A binder for the Shewanella DUF3630 family protein faces a mixed chemical problem: the site combines helix and loop, with aromatic and aliphatic side chains lying among charged ones and backbone groups able to hydrogen-bond. Every judgement of binding here, like every structure, comes from computation rather than experiment.

Target sequence: MTIHWPLLLKAANDKQLMLLDSQEDWLAERDHLKAEALTLIDSQGISYHCQGGVILASGKQIPLSEVVLWVSDYACQNGHFCSAKIGADSLAQLFEMVRYLEAQ

Starting minibinder, 63 residues: NLEEFSEEEREAAIELADKIYEYFVGGKGKNAEEAESLLRILGLFDPDFVEYALSFLKERIQQ

Structure prediction before any mutation:
Amino acid sequence: MTIHWPLLLKAANDKQLMLLDSQEDWLAERDHLKAEALTLIDSQGISYHCQGGVILASGKQIPLSEVVLWVSDYACQNGHFCSAKIGADSLAQLFEMVRYLEAQ
Amino acid sequence: NLEEFSEEEREAAIELADKIYEYFVGGKGKNAEEAESLLRILGLFDPDFVEYALSFLKERIQQ
Repeated sequence: MTIHWPLLLKAANDKQLMLLDSQEDWLAERDHLKAEALTLIDSQGISYHCQGGVILASGKQIPLSEVVLWVSDYACQNGHFCSAKIGADSLAQLFEMVRYLEAQ
Repeated sequence: NLEEFSEEEREAAIELADKIYEYFVGGKGKNAEEAESLLRILGLFDPDFVEYALSFLKERIQQ
């Protein structure tokens, strides 16, 4: 299985997002996330879940509009651009927004 | 067109305008990487929303 980094990670229980740039970044965060239900999407749009600390392909298709909602909610939860009109033509654009928000 | 945006959207547009001002006009351009990151994400906003934000930026520059 080849993951096309970066991965966007979403925890099911809150509106937090995290970009992971490599396997090393995942391994550094894995112990903090081990009890959480996770949804992950790579740069090519392939989705994954986590089982027993291992990233596995999920076979689910996650529409771009859903990822727009994830990013909009994340931005607002962190005090940025609440109710702004956000859309995207690609995951790459949404990943850039997450990077911007992480640096704030 | 300004009357077509809600008060919450207006607040978000003012926020966007203020960030643009800080990095490109107000002398806070101390981090070129953040300024370039802001430019890259502008395409995510609806174009009419960006135009609305730029109207507030224009007002701020003129004072």

Each variant is compared with the baseline, the best design up to that point. All mutations are in the binder, and all residues numbered above 63 belong to the target.

## Variant 1

Q: Binder Glu15 hydrogen-bonds to target His80 and the Phe81 backbone, while Asp46 pairs backbone to backbone with target Lys85. What do p.Glu15Met and p.Asp46Trp do together?

A: The modelled interface deteriorates sharply, leaving no reliable pose. Lost polar bonds or added bulk could be responsible; the mutations cannot be separated.

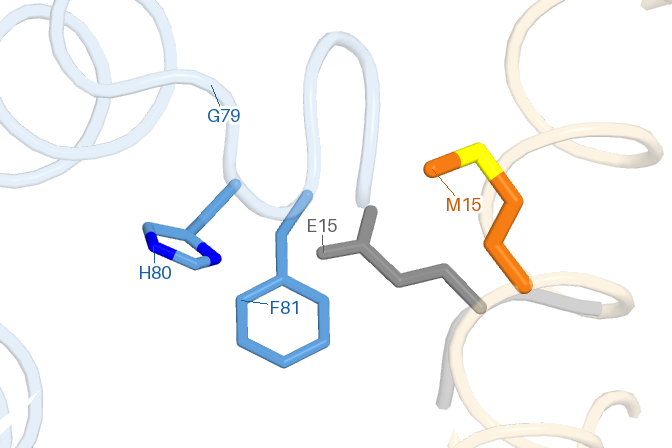
p.Glu15Met near target His80 and Phe81, overlaid on the earlier pose, with the old side chain gray, the new orange and the target blue. Only one of the repeated predictions is pictured each time, with dashes for its possible hydrogen bonds; the text follows the consensus of the predictions, so the two can differ.

## Variant 2

Q: Binder Phe45 rests against target Phe81, Ala84, Ile86 and Met97. How does p.Phe45Lys fare?

A: It is expected to hurt badly. No credible complex emerges, probably because a charge replaces a ring in nonpolar surroundings.

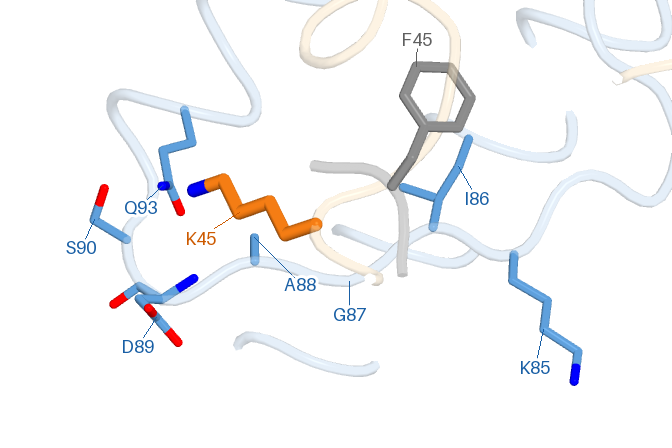
p.Phe45Lys near target Lys85 and Ile86, overlaid on the earlier pose.

## Variant 3

Q: Binder Glu8 grazes target Cys82 and Ser83. What follows from the charge reversal p.Glu8Arg?

A: The score is about level. Arg8 finds no lasting partner, and the pose shifts, trading contacts at binder Glu9 and Ala12 for others at Leu42 and Phe45.

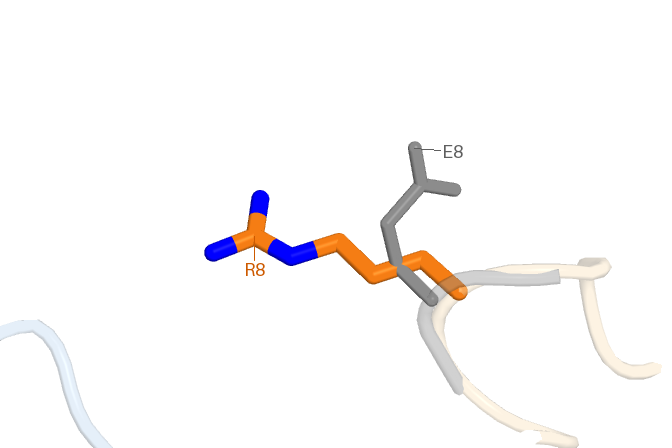
p.Glu8Arg, with the old binder overlaid on the new pose.

## Variant 4

Q: Binder Leu44 touches target Ala88, Gln93 and Met97, and its backbone bonds to Gly87. What about p.Leu44His?

A: A far weaker binder is expected, with no dependable pose. A polar ring presumably fits this spot less well than leucine.

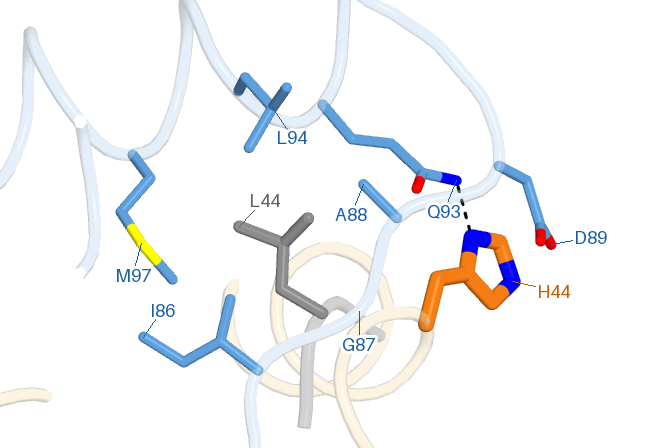
p.Leu44His near target Gly87, Gln93 and Met97.

## Variant 5

Q: Binder Leu16 leans on target Phe81. What does p.Leu16Phe bring?

A: The variant is inferior by the score. Phe16 still meets Phe81, but binder Glu15 loses its packing and Lys19 its hydrogen bond to target Gln104, suggesting that the ring displaces its neighbours.

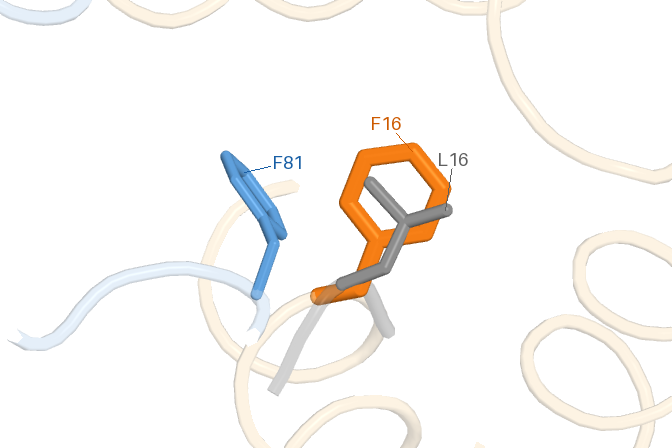
p.Leu16Phe beside target Phe81.

## Variant 6

Q: And p.Leu16Ala, which shortens that same side chain facing target Phe81?

A: Predicted binding is much weaker, and the pose becomes uncertain. A methyl group is probably too small to fill the space.

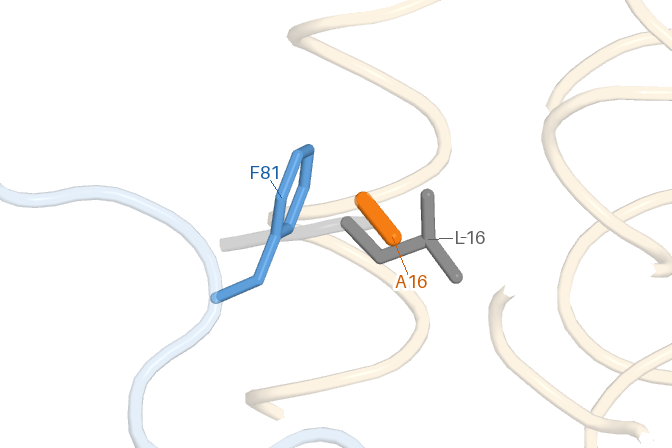
p.Leu16Ala beside target Phe81.

## Variant 7

Q: Binder Asp46 lies against target Lys85, their backbones hydrogen-bonded. How does p.Asp46Glu compare?

A: The modelled interface improves, making this the baseline. Glu46 keeps both interactions, and binder Leu44 gains contact with target Ile86. The longer side chain may let the loop settle differently.

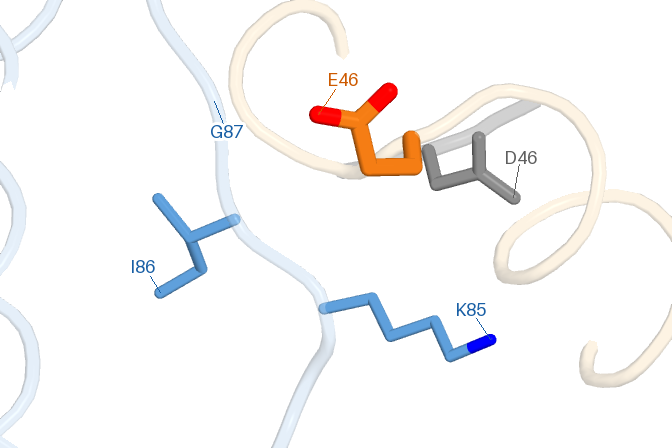
p.Asp46Glu near target Lys85, Ile86 and Gly87.

## Variant 8

Q: Binder Ile41 sits against Glu96, Met97 and Tyr100 on the target helix. What does p.Ile41Phe do?

A: It is predicted to bind far more weakly. Phe41 keeps Tyr100 and reaches Phe81 but leaves Glu96 and Met97. Binder Leu16 loses Phe81, hinting that the two side chains compete for room.

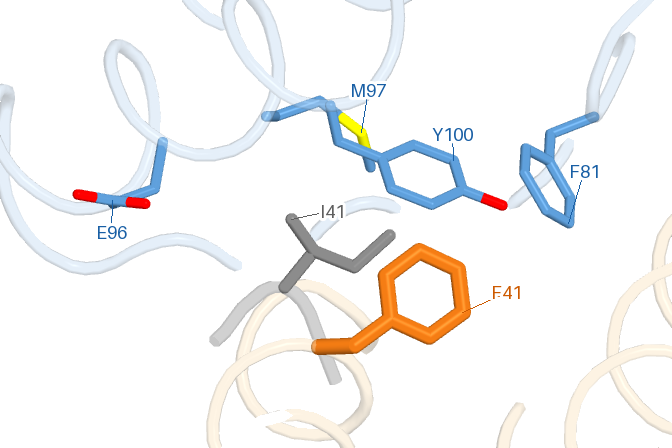
p.Ile41Phe among target Phe81, Glu96, Met97 and Tyr100.

## Variant 9

Q: p.Phe45Tyr adds a hydroxyl to the binder ring touching target Phe81, Ala84, Ile86 and Met97. With what effect?

A: The modelled interface deteriorates greatly, and no convincing pose remains. The hydroxyl likely lacks space or a polar partner.

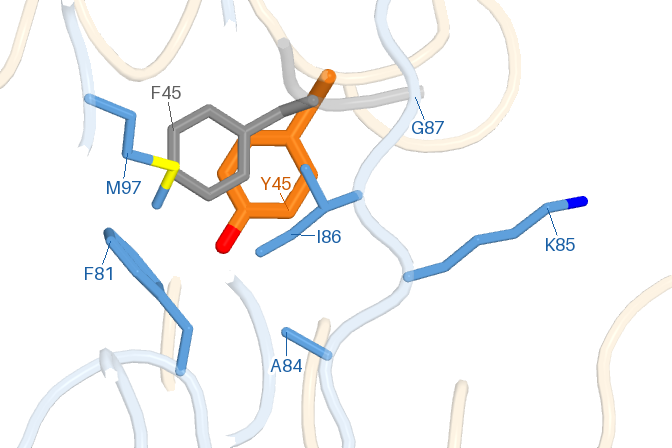
p.Phe45Tyr among target Phe81, Ala84, Ile86 and Met97.

## Variant 10

Q: Binder Leu38 contacts target Tyr100. How does p.Leu38Asn fare?

A: It is far inferior by the score and cannot be placed reliably. An amide may cover the ring poorly or destabilize the binder's helix.

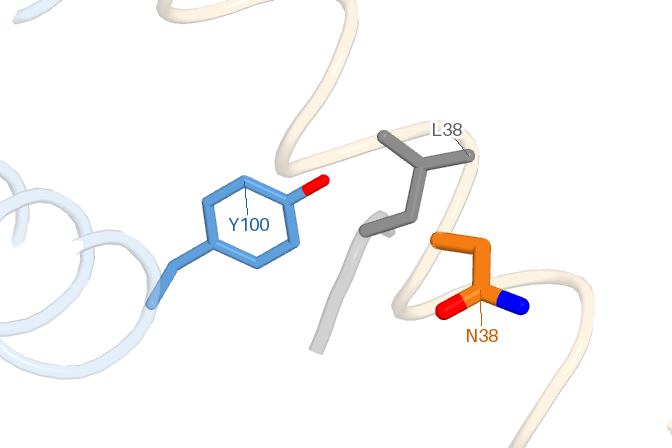
p.Leu38Asn beside target Tyr100.

## Variant 11

Q: Binder Leu16 touches target Phe81, and Ile41 touches Glu96, Met97 and Tyr100. What happens with p.Leu16Met plus p.Ile41Phe?

A: Tighter binding is predicted, and both join the baseline. Met16 holds Phe81, while Phe41 spans Phe81, Met97, Tyr100 and Leu101. Binder Ser37 gains Tyr100, and Leu44 a backbone bond to Ala88, though Glu15 loses its bond to His80. Since Phe41 alone scores poorly, flexible methionine plausibly makes room for it. Met16 alone is untested.

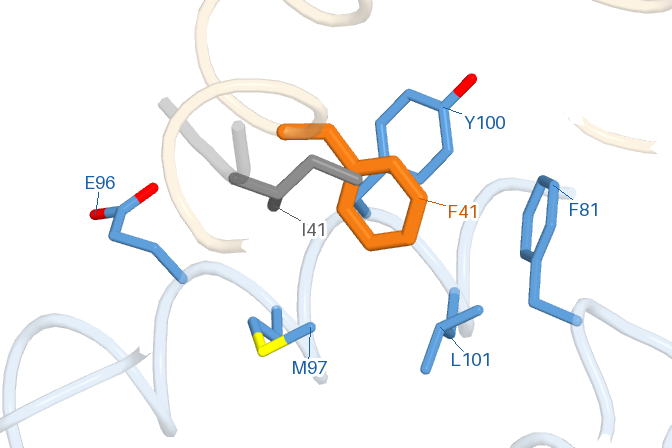
p.Ile41Phe among target Phe81, Met97, Tyr100 and Leu101.

## Variant 12

Q: Binder Ser6, in a loop, has no stable target contact. What does p.Ser6Thr change?

A: Predicted binding is essentially unchanged. Thr6 also stays clear of the target.

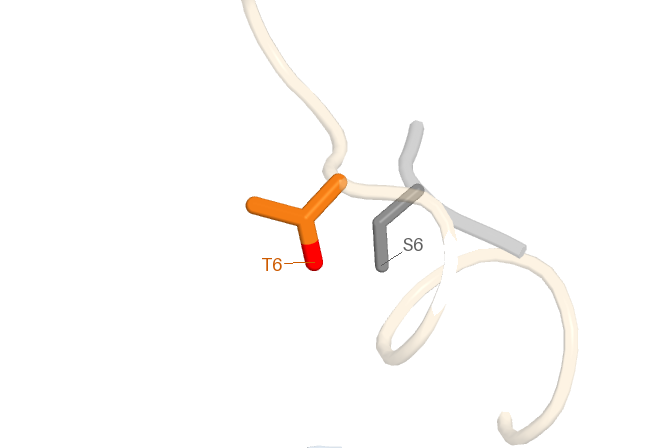
p.Ser6Thr, with no target residue close enough to draw.

## Variant 13

Q: Binder Asp18 has no regular target partner, and Ser37 touches target Tyr100. What about p.Asp18Asn with p.Ser37Lys?

A: The pair is expected to hurt. Asn18 remains unengaged and Lys37 still touches Tyr100, so the contacts offer no explanation.

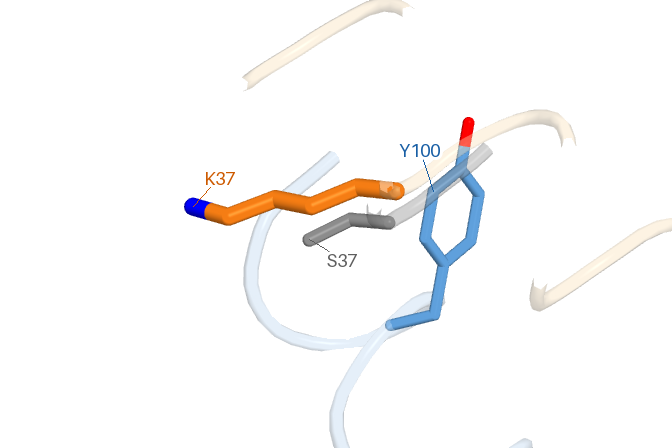
p.Ser37Lys beside target Tyr100.

## Variant 14

Q: Binder Leu42 makes no persistent target contact. How does p.Leu42Ile compare?

A: It is superior by the score and becomes the baseline. Ile42 stays off the target too, but binder Phe45 gains Lys85. The effect may be indirect, through packing within the binder.

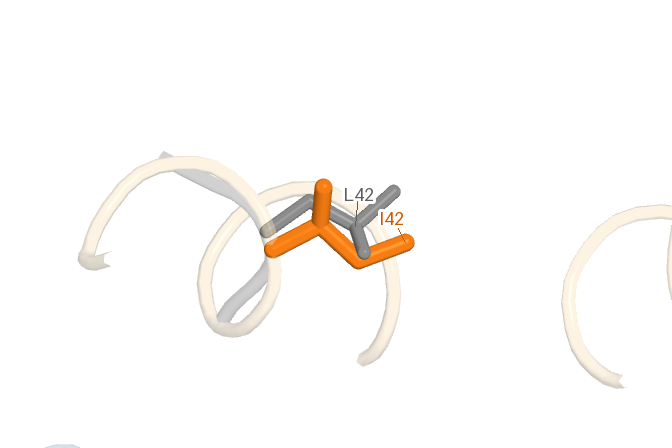
p.Leu42Ile, with no target residue close enough to draw.

## Variant 15

Q: Binder Met16 lies against target Phe81. What follows from p.Met16Glu?

A: This is expected to be a much weaker binder, with no trustworthy pose. Burying a carboxylate against an aromatic ring is probably costly.

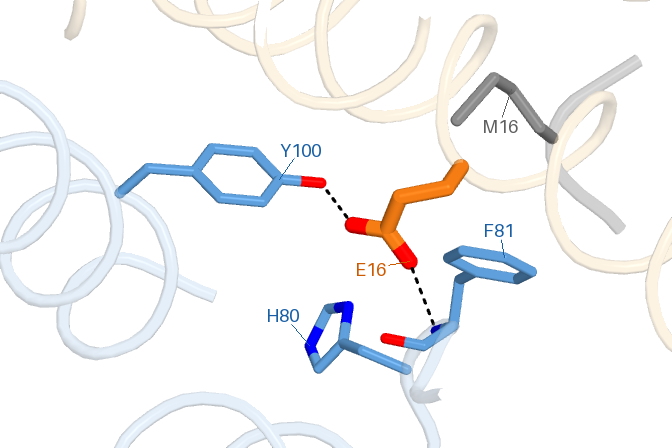
p.Met16Glu near target His80, Phe81 and Tyr100.

## Variant 16

Q: Binder Arg40, initially salt-bridged to target Glu96, now only brushes it. What does p.Arg40Phe do?

A: The modelled interface holds steady. Phe40 rests on Glu96, and the positive charge appears dispensable here.

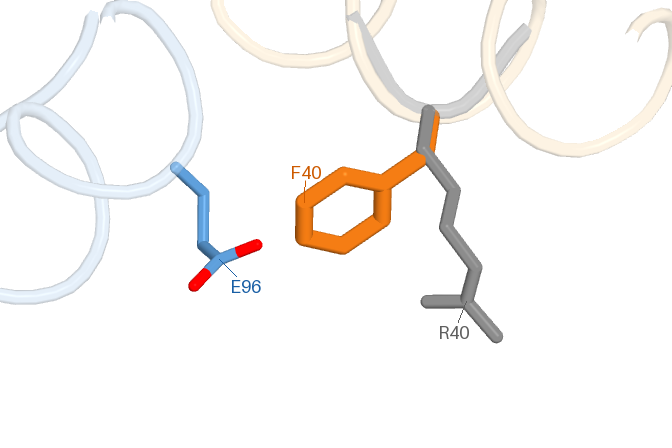
p.Arg40Phe beside target Glu96.

## Variant 17

Q: Binder Ala35 has no steady target contact, while Glu46 bonds to the Lys85 backbone and touches Gly87. What about p.Ala35Lys with p.Glu46Asp?

A: They score about the same as the baseline and are not retained. Lys35 finds no partner, and Asp46 keeps Lys85 but not Gly87. Glutamate's earlier advantage may depend on context, or Lys35 may offset its loss.

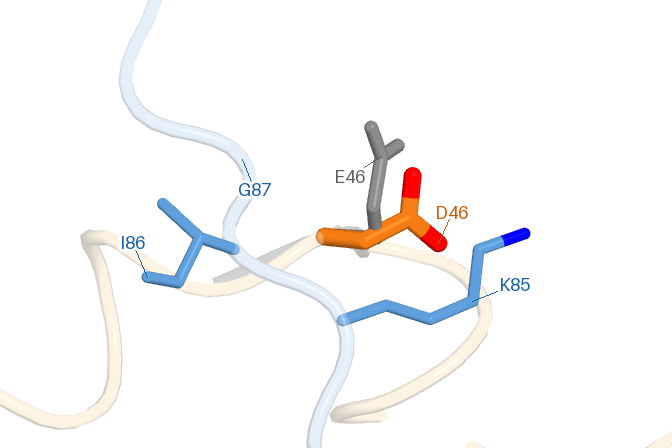
p.Glu46Asp near target Lys85, Ile86 and Gly87.

## Variant 18

Q: Binder Glu8 skims target Cys82 and Ser83. How does p.Glu8Leu fare?

A: It is expected to make little difference. Leu8 skims the same residues, consistent with a peripheral position.

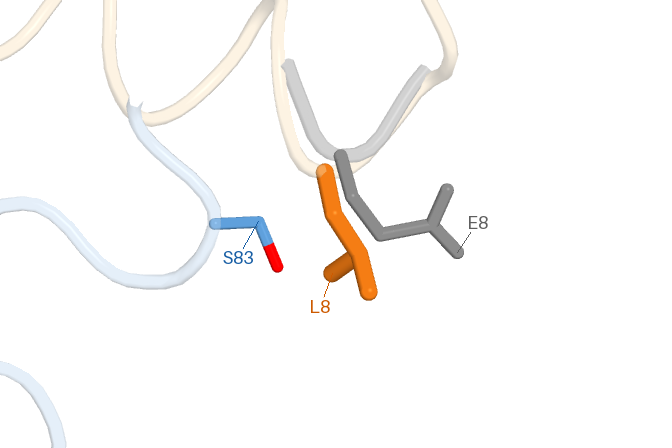
p.Glu8Leu beside target Ser83.

## Variant 19

Q: Binder Glu15 touches target His80 and Phe81 and bonds to the latter's backbone; Arg40 brushes Glu96. What do p.Glu15Trp and p.Arg40Thr do?

A: The variant is predicted to bind more weakly. Trp15 touches only His80, and Thr40 has no lasting contact. The lost backbone bond is a plausible cause, though neither mutation is isolated.

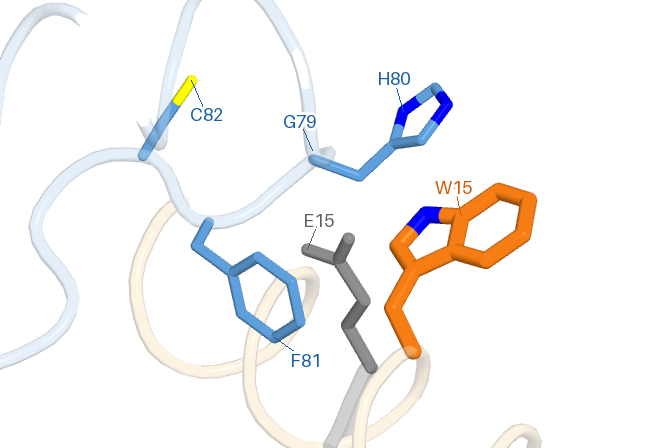
p.Glu15Trp near target His80, Phe81 and Cys82.

## What this target wants

The best design is variant 14, carrying p.Leu16Met, p.Ile41Phe, p.Leu42Ile and p.Asp46Glu. It is far superior to the start by the score, with a confidently modelled interface.

Final sequence: NLEEFSEEEREAAIEMADKIYEYFVGGKGKNAEEAESLLRFIGLFEPDFVEYALSFLKERIQQ

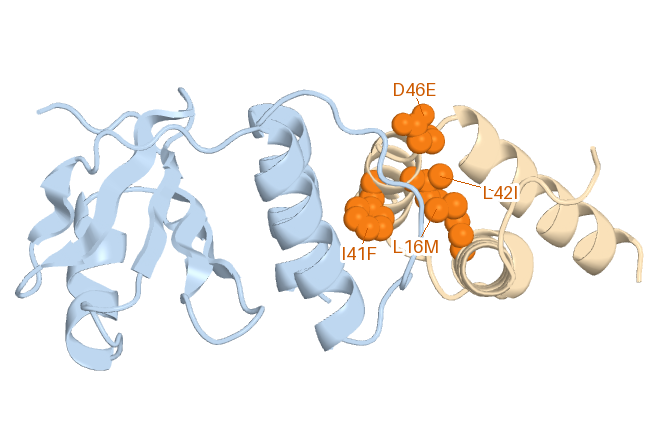
The final complex, with the target pale blue, the binder pale orange and the mutated side chains as orange spheres.

The predictions favor closely fitted nonpolar packing around target Phe81, Ile86, Met97, Tyr100 and Leu101. On the binder, that means Phe45, Leu44 and Phe41 paired with Met16, supported by Leu38 and Ile42. They also favor backbone hydrogen bonds from binder positions 44 and 46 to the target loop at Lys85, Gly87 and Ala88. Acidic residues seem to suit positions 46 and 15, although the evidence at 15 comes only from double mutants.

Binder positions 6, 8 and 40 tolerate the single substitutions tried. The models argue against charged or polar groups at 16, 38, 44 and 45, against alanine or phenylalanine at 16, and against Phe41 while Leu16 remains.